# Mutating an antibody Fv against a bacterial nucleotidyltransferase

The binder covers a patch of a bacterial nucleotidyltransferase where a loop runs into a helix. Leucine and phenylalanine side chains make the start of that helix hydrophobic, while acidic residues lie farther along it and on a neighbouring segment.

Target sequence: MAARIPVDRARIAEFCRRHHIRRLALFGSVLRDDFRPDSDVDVLVEFEPGRTPGLAFFSMQDELSELLGRRVDLNTPGDLSRYFRDEVLREAENQYVAA

Starting antibody Fv: VH: EVQLVQSGAEVKKPGESLNISCKASGYTFTDALMAWVRQLPGKGLEWMGIINPKYSNTRYSPSFQGQVTISADKSISTAYLQWRSLKASDSAVYYCARHGTDDTQYALWGRGTLVTVSS VL: QSVLTQPPSVSGAPGQRVTISCAGSSSNIELEHAVYWYQQLPGTAPKLLIYGNTLRPSGVPDRFSGSKSGTSASLAITGLQAEDEADYYCQSVQLKRPNGAVFGTGTKVTVL

Backbone model:
């Protein structure tokens, strides 16, 4: 499945390094035919151990929304419904993975 | 000196509107988030919502969605908490609190604004 | 559930250690989001004690320490002093819909 929006991988990589993110991936409707021009973009992030932010998480959501040109719904694995978590973790399309 | 200066105490009647303010100084206002926190008399802290002044993007606790409006004026480095129609149950102390976008900017609290709503 | 549960009160004699628990769920604390701790002295605004689960701002004594494990966080106060008598709150990000933040229920510390 491929993202239905343009993604600048270099800018995403810089964002992830600055915010201690080891994985950033897209999931949900952005990967499917039902994605609309006004749809939010579901994004999964996994942080480096011990580097999970507190309230700064909301500013990351805003910054990433600017980067992607669209409102972002930012999620960690723990934020996902247990009913869908494992499926999302497997099916999400990576935009950045730390070495 | 980094400061959050809140507007003074208010005594209001039910049904009246109110706008209380939190003026930031000593840092770039758009570089940090601003939260509002309610404390009912003798009770704990309640997170009401937060604004990112850079983007004017707000997030509300479900309990406060539609009950208040959070806003900011970047030109005067000021955040606002607004009611269209006060209720007696709105009597509380209201705090603004700055939260940095990284760990070099700690949470900083205003001194609070006492709002008393009585008939 | 959007509740961080704290004991309503704890007490200790001067010089003792007290701990304050902050019990969350996998949606609030477990490994995903940093926990803050605040002290509120009577009649004053809250003050940050701990950010990033374990870190102290400049000026906060090292007798205050935070920890996080699983769905719980803890604040420890060693060498308890009379001026530590206050209310203490944990806080975390709540990302279940609707998104937001949440404070713990608060703990009054009494110095005997």
């Amino acid at each position: 499945m491929a993202a239905r929006i343009p993604v600048d991988r270099a800018r995403i990589a810089e964002f992830c390094r600055r915010h201690h993110i080891r994985r950033l991936a897209l999931f949900g409707s952005v990967l499917r035919d039902d994605f609309r021009p006004d749809s939010d973009v579901d994004v999964l992030v996994e942080f480096e151990p011990g580097r999970t932010p507190g309230l700064a998480f909301f500013s990351m959501q805003d910054e990433l929304s600017e980067l992607l040109g669209r409102r972002v719904d930012l999620n960690t694995p723990g934020d996902l419904s247990r009913y869908f978590r494992d499926e999302v973790l497997r099916e999400a399309e990576n935009q950045y993975v730390a070495a | 000196e980094v400061q959050l200066v809140q507007s003074g105490a208010e005594v209001k009647k039910p049904g009246e509107s109110l706008n209380i303010s939190c003026k930031a100084s000593g840092y770039t206002f758009t570089d940090a988030l601003m939260a509002w926190v309610r404390q009912l008399p003798g009770k704990g802290l309640e997170w009401m919502g937060i604004i990112n002044p850079k983007y004017s993007n707000t997030r509300y606790s479900p309990s406060f969605q539609g009950q208040v409006t959070i806003s900011a004026d970047k030109s005067i480095s000021t955040a606002y908490l607004q009611w269209r129609s006060l209720k007696a149950s709105d009597s509380a102390v209201y705090y603004c609190a700055r939260h940095g976008t990284d760990d070099t900017q700690y949470a900083l609290w205003g001194r609070g604004t006492l709002v008393t709503v009585s008939s | 559930q959007s509740v961080l549960t704290q004991p309503p009160s704890v007490s200790g004699a001067p010089g003792q250690r007290v701990t304050i628990s902050c019990a969350g769920s996998s949606s609030n604390i477990e490994l995903e989001h940093a926990v803050y701790w605040y002290q509120q002295l009577p009649g004053t605004a809250p003050k940050l004690l701990i950010y990033g689960n374990t870190l102290r701002p400049s000026g906060v004594p090292d007798r205050f320490s935070g920890s996080k494990s699983g769905t719980s966080a803890s604040l420890a106060i060693t060498g308890l002093q009379a001026e530590d008598e206050a209310d203490y709150y944990c806080q975390s990000v709540q990302l279940k819909r609707p998104n937001g933040a949440v404070f713990g229920t608060g703990t009054k510390v009494t110095v005997l």

All structures and binding outcomes here are computed, not measured. HC and LC mark the binder's heavy and light chains, each numbered sequentially rather than by an antibody scheme.

At the start, HC His99, LC Tyr36 and LC Val93 gather around target Leu55. HC Asn52, Asn57 and Arg59 make polar contacts with target Asp62, and LC Glu32 and His33 reach target Thr76 and Asp79, respectively.

## Trial 1: methionine in place of LC Tyr36, tyrosine in place of LC Leu95

The variant ranks lower than the starting design. LC Tyr36 rests on target Gly54 and Leu55 and hydrogen-bonds to the Leu55 backbone, whereas methionine finds no lasting contact. LC Tyr95 gains packing on target Phe57, Thr76 and Asp79, but the pose shifts, and that gain may not repay the loss at LC position 36.

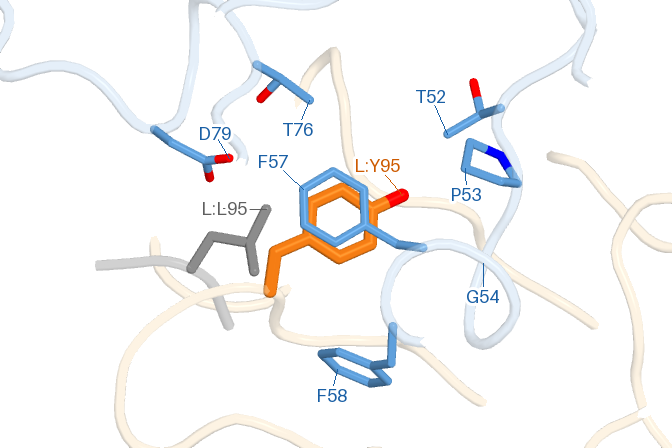
Tyrosine in place of LC Leu95 near target Phe57, Thr76 and Asp79, with the old side chain gray, the new one orange and target residues blue. These views use one predicted model apiece and draw its polar contacts as dashes; the discussion ignores those that don't recur across predictions.

## Trial 2: isoleucine in place of HC Arg59, aspartate in place of LC Ala34

Predicted affinity decreases. Isoleucine keeps the packing of HC Arg59 on target Phe58, but loses its hydrogen bond to that residue's backbone and its salt bridge to target Asp62. LC Asp34 bonds to target Thr52 where alanine had a backbone bond to Pro53, and the binder moves. Either mutation could be responsible.

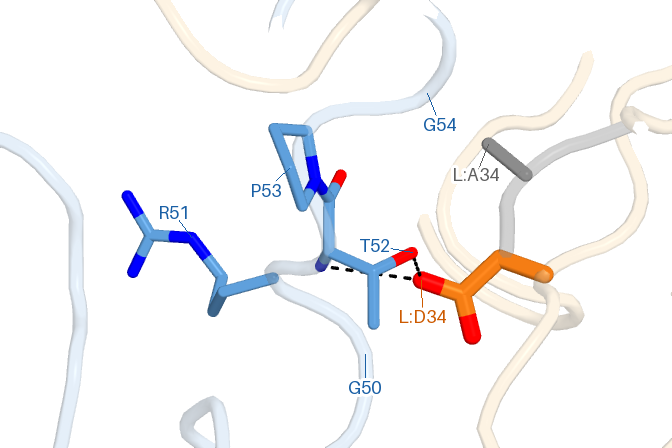
Aspartate in place of LC Ala34 beside target Gly50, Thr52 and Pro53.

## Trial 3: lysine in place of LC Ser26, phenylalanine in place of LC Leu95

This pair is predicted to diminish binding. Neither residue at LC position 26 engages the target. LC Phe95 lies against target Phe57, Thr76 and Asp79, where leucine only grazes Asp79, but the pose changes and LC His33 leaves target Phe57. As in trial 1, a ring here may gain contact by unsettling its neighbours.

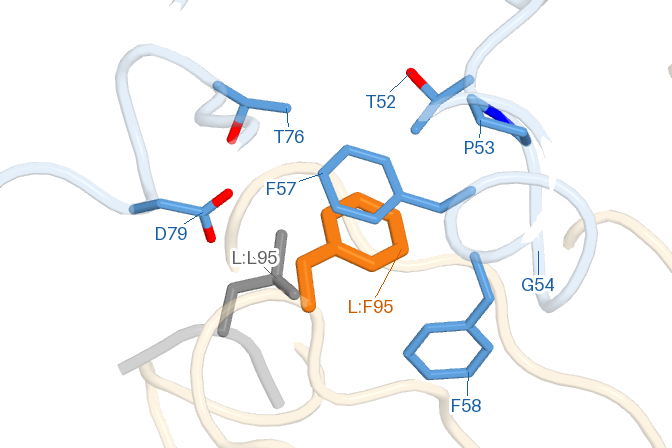
Phenylalanine in place of LC Leu95 near target Phe57, Thr76 and Asp79.

## Trial 4: tyrosines in place of HC Leu33 and HC Asn52

The design ranks far lower, and its position on the target cannot be modelled reliably. HC Leu33 originally touches target Ser59, and HC Asn52 hydrogen-bonds to target Asp62. Two large rings may not fit so close to the helix.

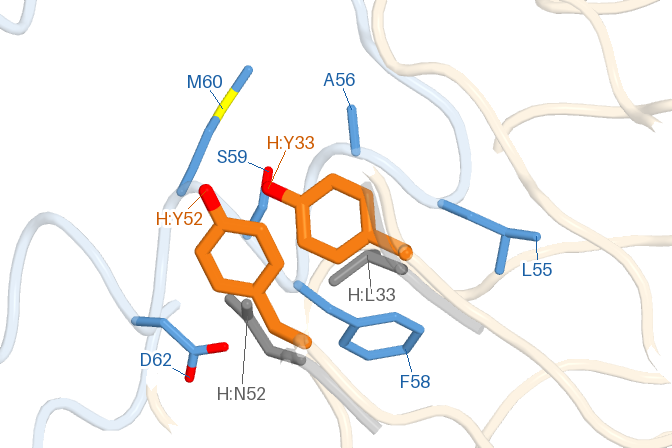
Tyrosines in place of HC Leu33 and Asn52, laid onto the earlier design's pose near target Ser59 and Asp62.

## Trial 5: methionine in place of HC Arg59, tryptophan in place of LC Ala34

A much weaker binder is expected. HC Met59 still touches target Phe58 but has no charge to pair with Asp62. LC Trp34 contacts target Thr52 instead of Pro53. In the shifted pose, HC Asn52 and Asn57 also lose packing against target Asp62, suggesting a wider disruption around that acid.

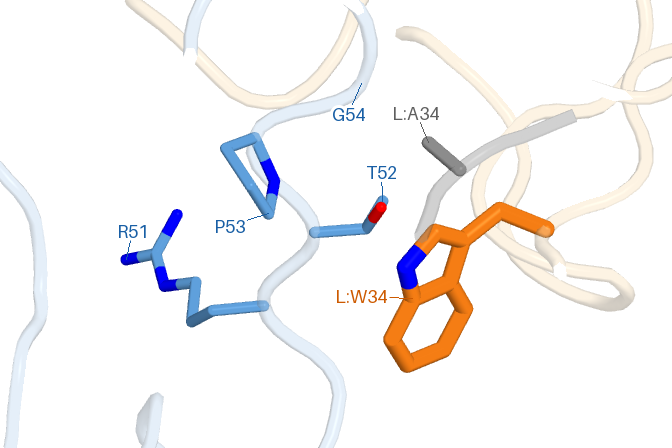
Tryptophan in place of LC Ala34 beside target Thr52 and Pro53.

## Trial 6: lysine in place of HC Arg59, phenylalanine in place of LC Arg97

The result is a poorer predicted binder. Neither new side chain holds a contact, so the salt bridges from HC Arg59 to target Asp62 and from LC Arg97 to target Asp73 both disappear. Lysine keeps the charge, so arginine's reach and flat, hydrogen-bonding tip may matter at HC position 59.

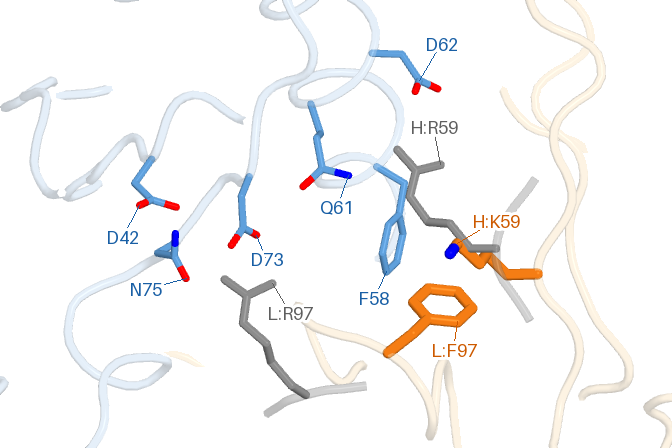
Lysine in place of HC Arg59 and phenylalanine in place of LC Arg97, with target Phe58, Asp62 and Asp73.

## Trial 7: aspartate in place of HC Asn57, histidine in place of LC Tyr36

Predicted affinity decreases sharply. HC Asn57 hydrogen-bonds to target Asp62, while aspartate sets a second negative charge beside it. The shorter LC His36 loses tyrosine's contacts with target Gly54 and Leu55. Repulsion and lost packing plausibly both contribute.

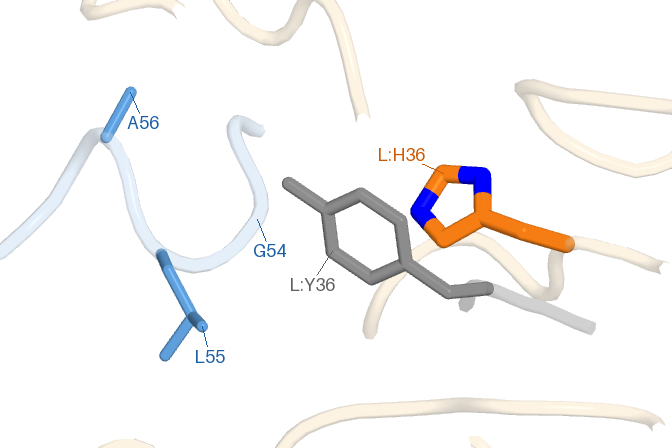
Histidine in place of LC Tyr36 near target Gly54, Leu55 and Ala56.

## Trial 8: isoleucine in place of HC Leu33, tryptophan in place of HC Arg59

This variant ranks lower. HC Ile33 keeps target Ser59 and adds Leu55, while HC Trp59 covers target Phe58 without arginine's polar bonds. The binder shifts and loses packing on target Asp62 and Glu66, although HC Lys54 gains a salt bridge to the latter. The new contacts apparently fail to compensate.

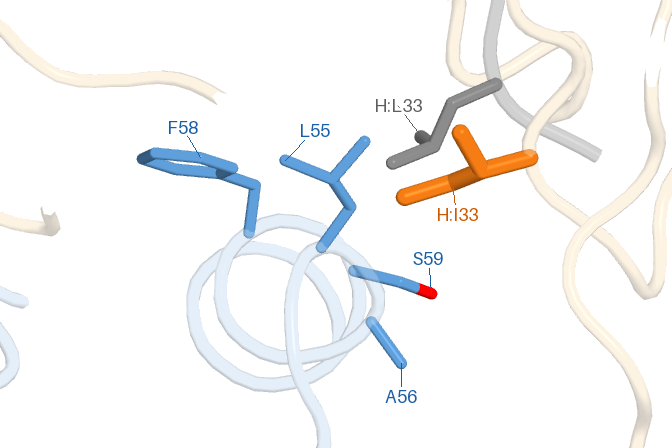
Isoleucine in place of HC Leu33 beside target Leu55 and Ser59.

## Trial 9: phenylalanine in place of HC Tyr55, histidine in place of LC Tyr36

These mutations are predicted to diminish binding greatly, and no dependable model of the complex emerges. Phenylalanine lacks the hydroxyl with which HC Tyr55 can bond to target Glu66, and histidine probably loses the bond from LC Tyr36 to the target Leu55 backbone. Both variants with LC His36 fare very poorly, though neither tests it alone.

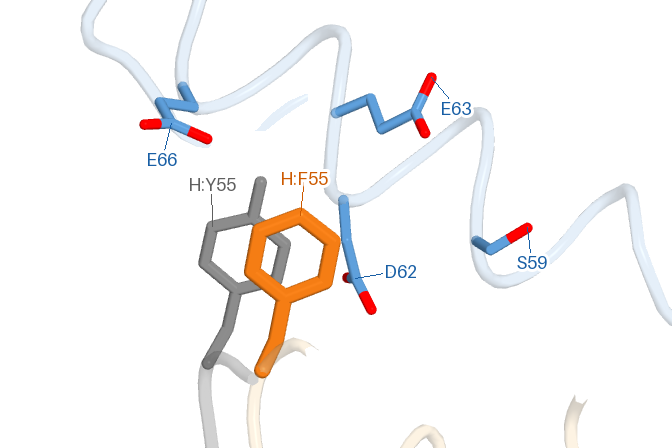
Phenylalanine in place of HC Tyr55, with target Asp62, Glu63 and Glu66.

## Trial 10: glycine in place of HC Thr101, valine in place of LC Leu95

Predicted affinity is essentially unchanged, and the start remains the best design so far. Glycine gives up the contact of HC Thr101 with target Ser59, while LC Val95 gains packing on target Phe57 and Asp79. Elsewhere, a bond to target Asn75 appears as those to Thr76 and Asp73 go. Gains and losses may roughly cancel.

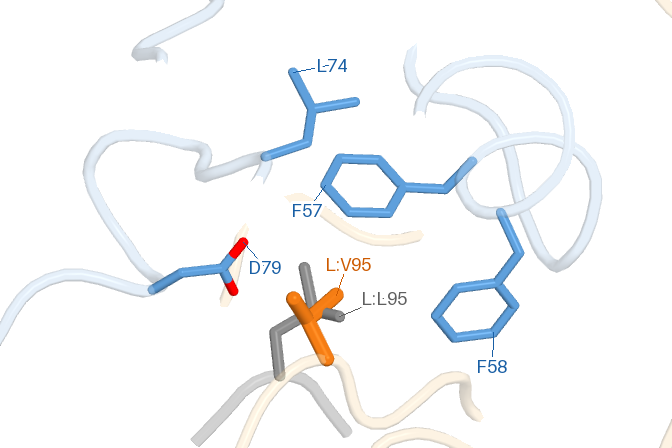
Valine in place of LC Leu95 near target Phe57 and Asp79.

## Trial 11: arginine in place of LC Glu32, aspartate in place of LC Gly100

The variant is a far poorer predicted binder, with no trustworthy placement on the target. LC Glu32 normally hydrogen-bonds to target Thr76, and arginine swaps that acceptor for a longer donor. LC Gly100 just brushes target Phe58, so aspartate could force a charge against a hydrophobic ring. Both explanations are tentative.

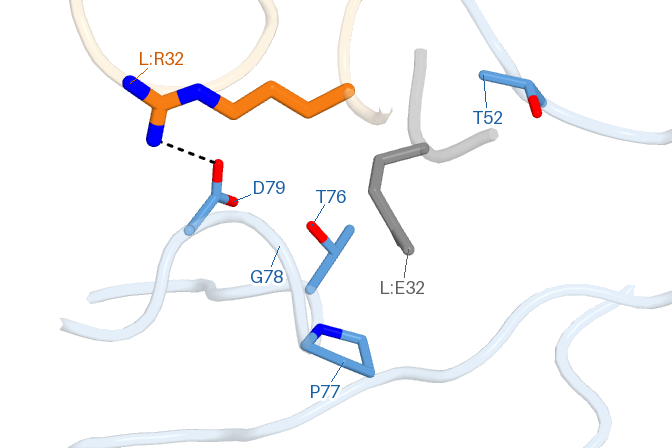
Arginine in place of LC Glu32, with target Thr76, Gly78 and Asp79.

## Trial 12: aspartate in place of HC Tyr55, isoleucine in place of HC Asn57

This design ranks much lower, and its binding geometry is uncertain. The mutations remove a ring that lies on target Asp62 and Glu66, and an amide that bonds to Asp62. HC Asp55 would also bring negative charge to this acidic stretch, a likely source of repulsion.

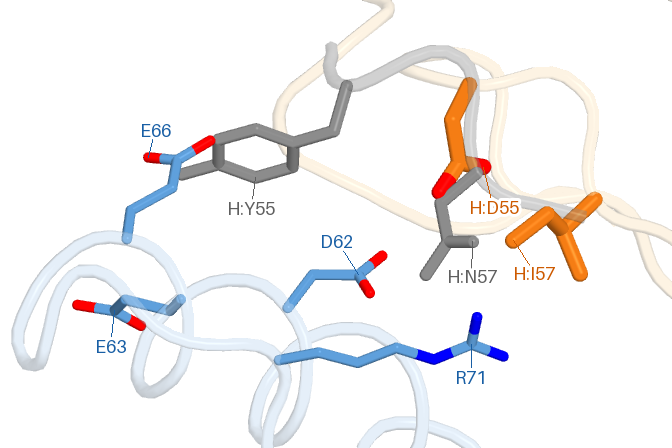
Aspartate in place of HC Tyr55 and isoleucine in place of HC Asn57, with target Asp62, Glu63 and Glu66.

## Trial 13: alanine in place of HC Asn57, glycine in place of HC Arg59

Predicted affinity decreases steeply. Target Asp62 loses both the asparagine's hydrogen bond and the arginine's salt bridge, and glycine leaves nothing to rest on target Phe58. LC Tyr36 also loses its bond to the target Leu55 backbone. Shortening both side chains seems to leave the helix with too little support.

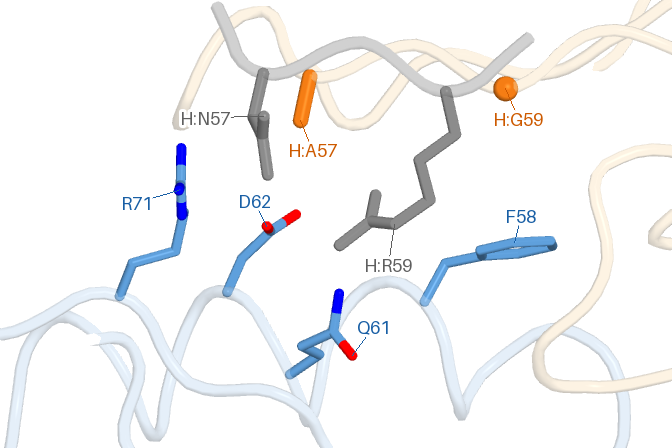
Alanine in place of HC Asn57 and glycine in place of HC Arg59 near target Phe58 and Asp62.

## Trial 14: tyrosine in place of HC His99, arginine in place of LC Lys96

The variant ranks higher and becomes the best design so far, so both mutations carry forward. HC Tyr99 meets target Leu55 as histidine does, perhaps covering it more fully, and LC Ala101 joins in. LC Arg96 reaches target Ser81 where lysine has no stable contact, though it nears the like charges of target Arg82 and Arg85.

The gain comes despite losing the bond from HC Tyr55 to target Glu66 and the salt bridge from LC Arg97 to target Asp73. Neither mutation can take sole credit.

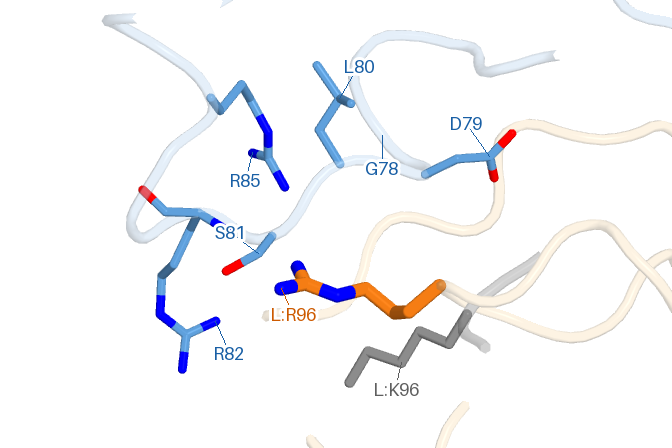
Arginine in place of LC Lys96 near target Ser81, Arg82 and Arg85.

## Trial 15: glutamate in place of HC Asp102, tyrosine in place of LC Arg96

Against the trial 14 design, this is expected to be a much weaker binder. Glutamate loses the marginal contact of HC Asp102 with target Ala56, and LC Tyr96 settles on target Gly78 and Asp79 instead of Ser81. Some LC packing on target Thr52, Pro53 and Leu55 vanishes, but the contacts do not clearly explain so large a drop.

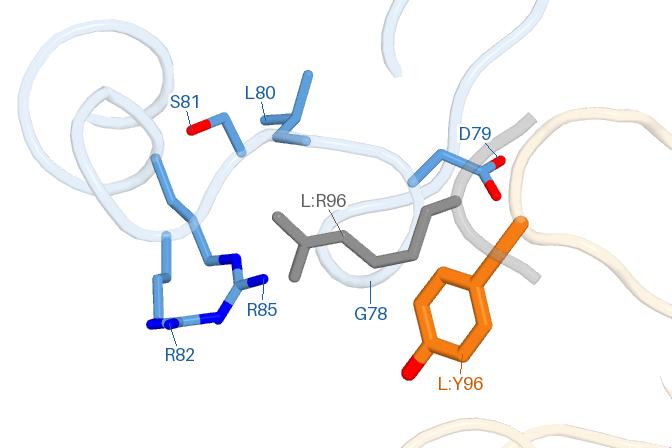
Tyrosine in place of LC Arg96 beside target Gly78, Asp79 and Ser81.

## Trial 16: alanine in place of HC Asn57, glycine in place of LC Ala34

The pair is predicted to boost binding over the trial 14 design, and both mutations join the best design so far. Locally they only lose interactions, including the bonds from HC Asn57 to target Asp62 and from LC Ala34 to target Pro53.

The smaller residues may let the loops resettle: HC Leu33 trades target Ser59 for Leu55, HC Thr101 gains target Ala56, and HC Asp103 bonds to target His20. HC Ala57 also appears in trial 13, which suggests that losing HC Arg59 is the main problem there, although the backgrounds differ.

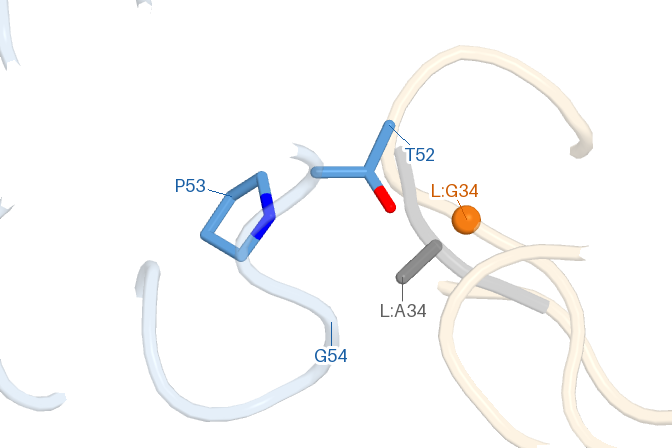
Glycine in place of LC Ala34 beside target Thr52, Pro53 and Gly54.

## Trial 17: histidine in place of HC Tyr99, serine in place of HC Thr101

Predicted affinity decreases relative to the trial 16 design. HC His99 still touches target Leu55, but serine, a methyl group smaller than threonine, loses close packing on target Ala56 and Ser59. HC Asp103 and Gln105 lose their bonds to target His20 and Thr52, respectively. One or both replaced residues may help position this HC loop.

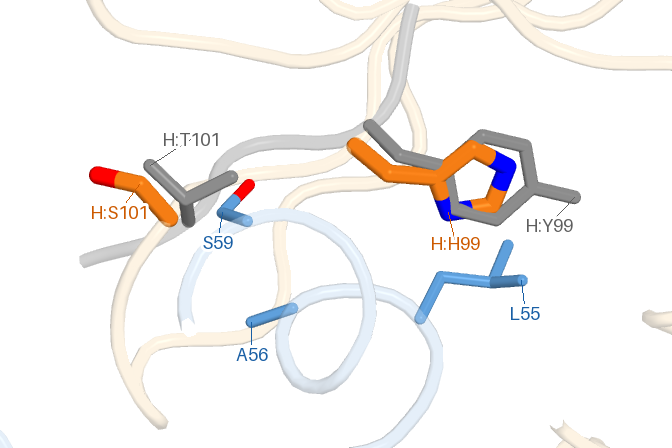
Histidine in place of HC Tyr99 and serine in place of HC Thr101 near target Leu55, Ala56 and Ser59.

## The final design

The best design overall comes from trial 16 and ranks far higher than the start. It carries alanine in place of HC Asn57, tyrosine in place of HC His99, glycine in place of LC Ala34 and arginine in place of LC Lys96. Its interface is predicted with confidence.

Final sequence: VH: EVQLVQSGAEVKKPGESLNISCKASGYTFTDALMAWVRQLPGKGLEWMGIINPKYSATRYSPSFQGQVTISADKSISTAYLQWRSLKASDSAVYYCARYGTDDTQYALWGRGTLVTVSS VL: QSVLTQPPSVSGAPGQRVTISCAGSSSNIELEHGVYWYQQLPGTAPKLLIYGNTLRPSGVPDRFSGSKSGTSASLAITGLQAEDEADYYCQSVQLRRPNGAVFGTGTKVTVL

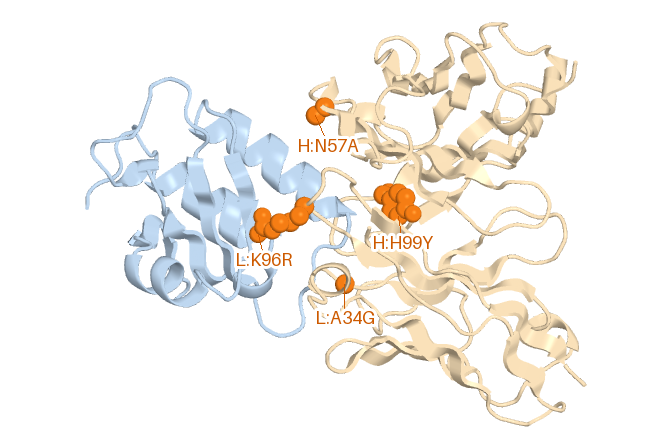
The final complex, with the target pale blue, the binder pale orange and side chains that differ from the start as orange spheres.

## What this target wants from a binder

The predictions favor hydrophobic and aromatic side chains around target Leu55, supplied by HC Leu33, Trp47 and Tyr99 and by LC Tyr36 and Val93. LC Tyr36 adds a bond to the target backbone that neither methionine nor histidine reproduces. HC Thr101 covers target Ala56 and Ser59, though one variant with glycine there holds its rank.

Along the acidic helix, they favor hydrogen-bond donors and a well-placed positive charge. HC Arg59 both lies on target Phe58 and pairs with Asp62, and every variant replacing it ranks lower. HC Asn52 bonds to the same aspartate, while the HC Tyr55 ring spans target Asp62, Glu63 and Glu66.

At the edges, they favor polar partners: LC Glu32 for target Thr76, LC His33 for target Asp79, LC Arg96 for target Asn75 and Asp79, HC Asp103 for target His20 and Arg51, and HC Gln105 for the backbone of target Thr52 and Gly54. Small residues do well together at HC position 57 and LC position 34, and leucine or valine suits LC position 95.

The predictions argue against acids at HC positions 55 and 57, paired rings at HC positions 33 and 52, and rings at LC position 95, where extra contact comes with a shifted pose. Every trial changes two residues, so these preferences for single positions remain inferences.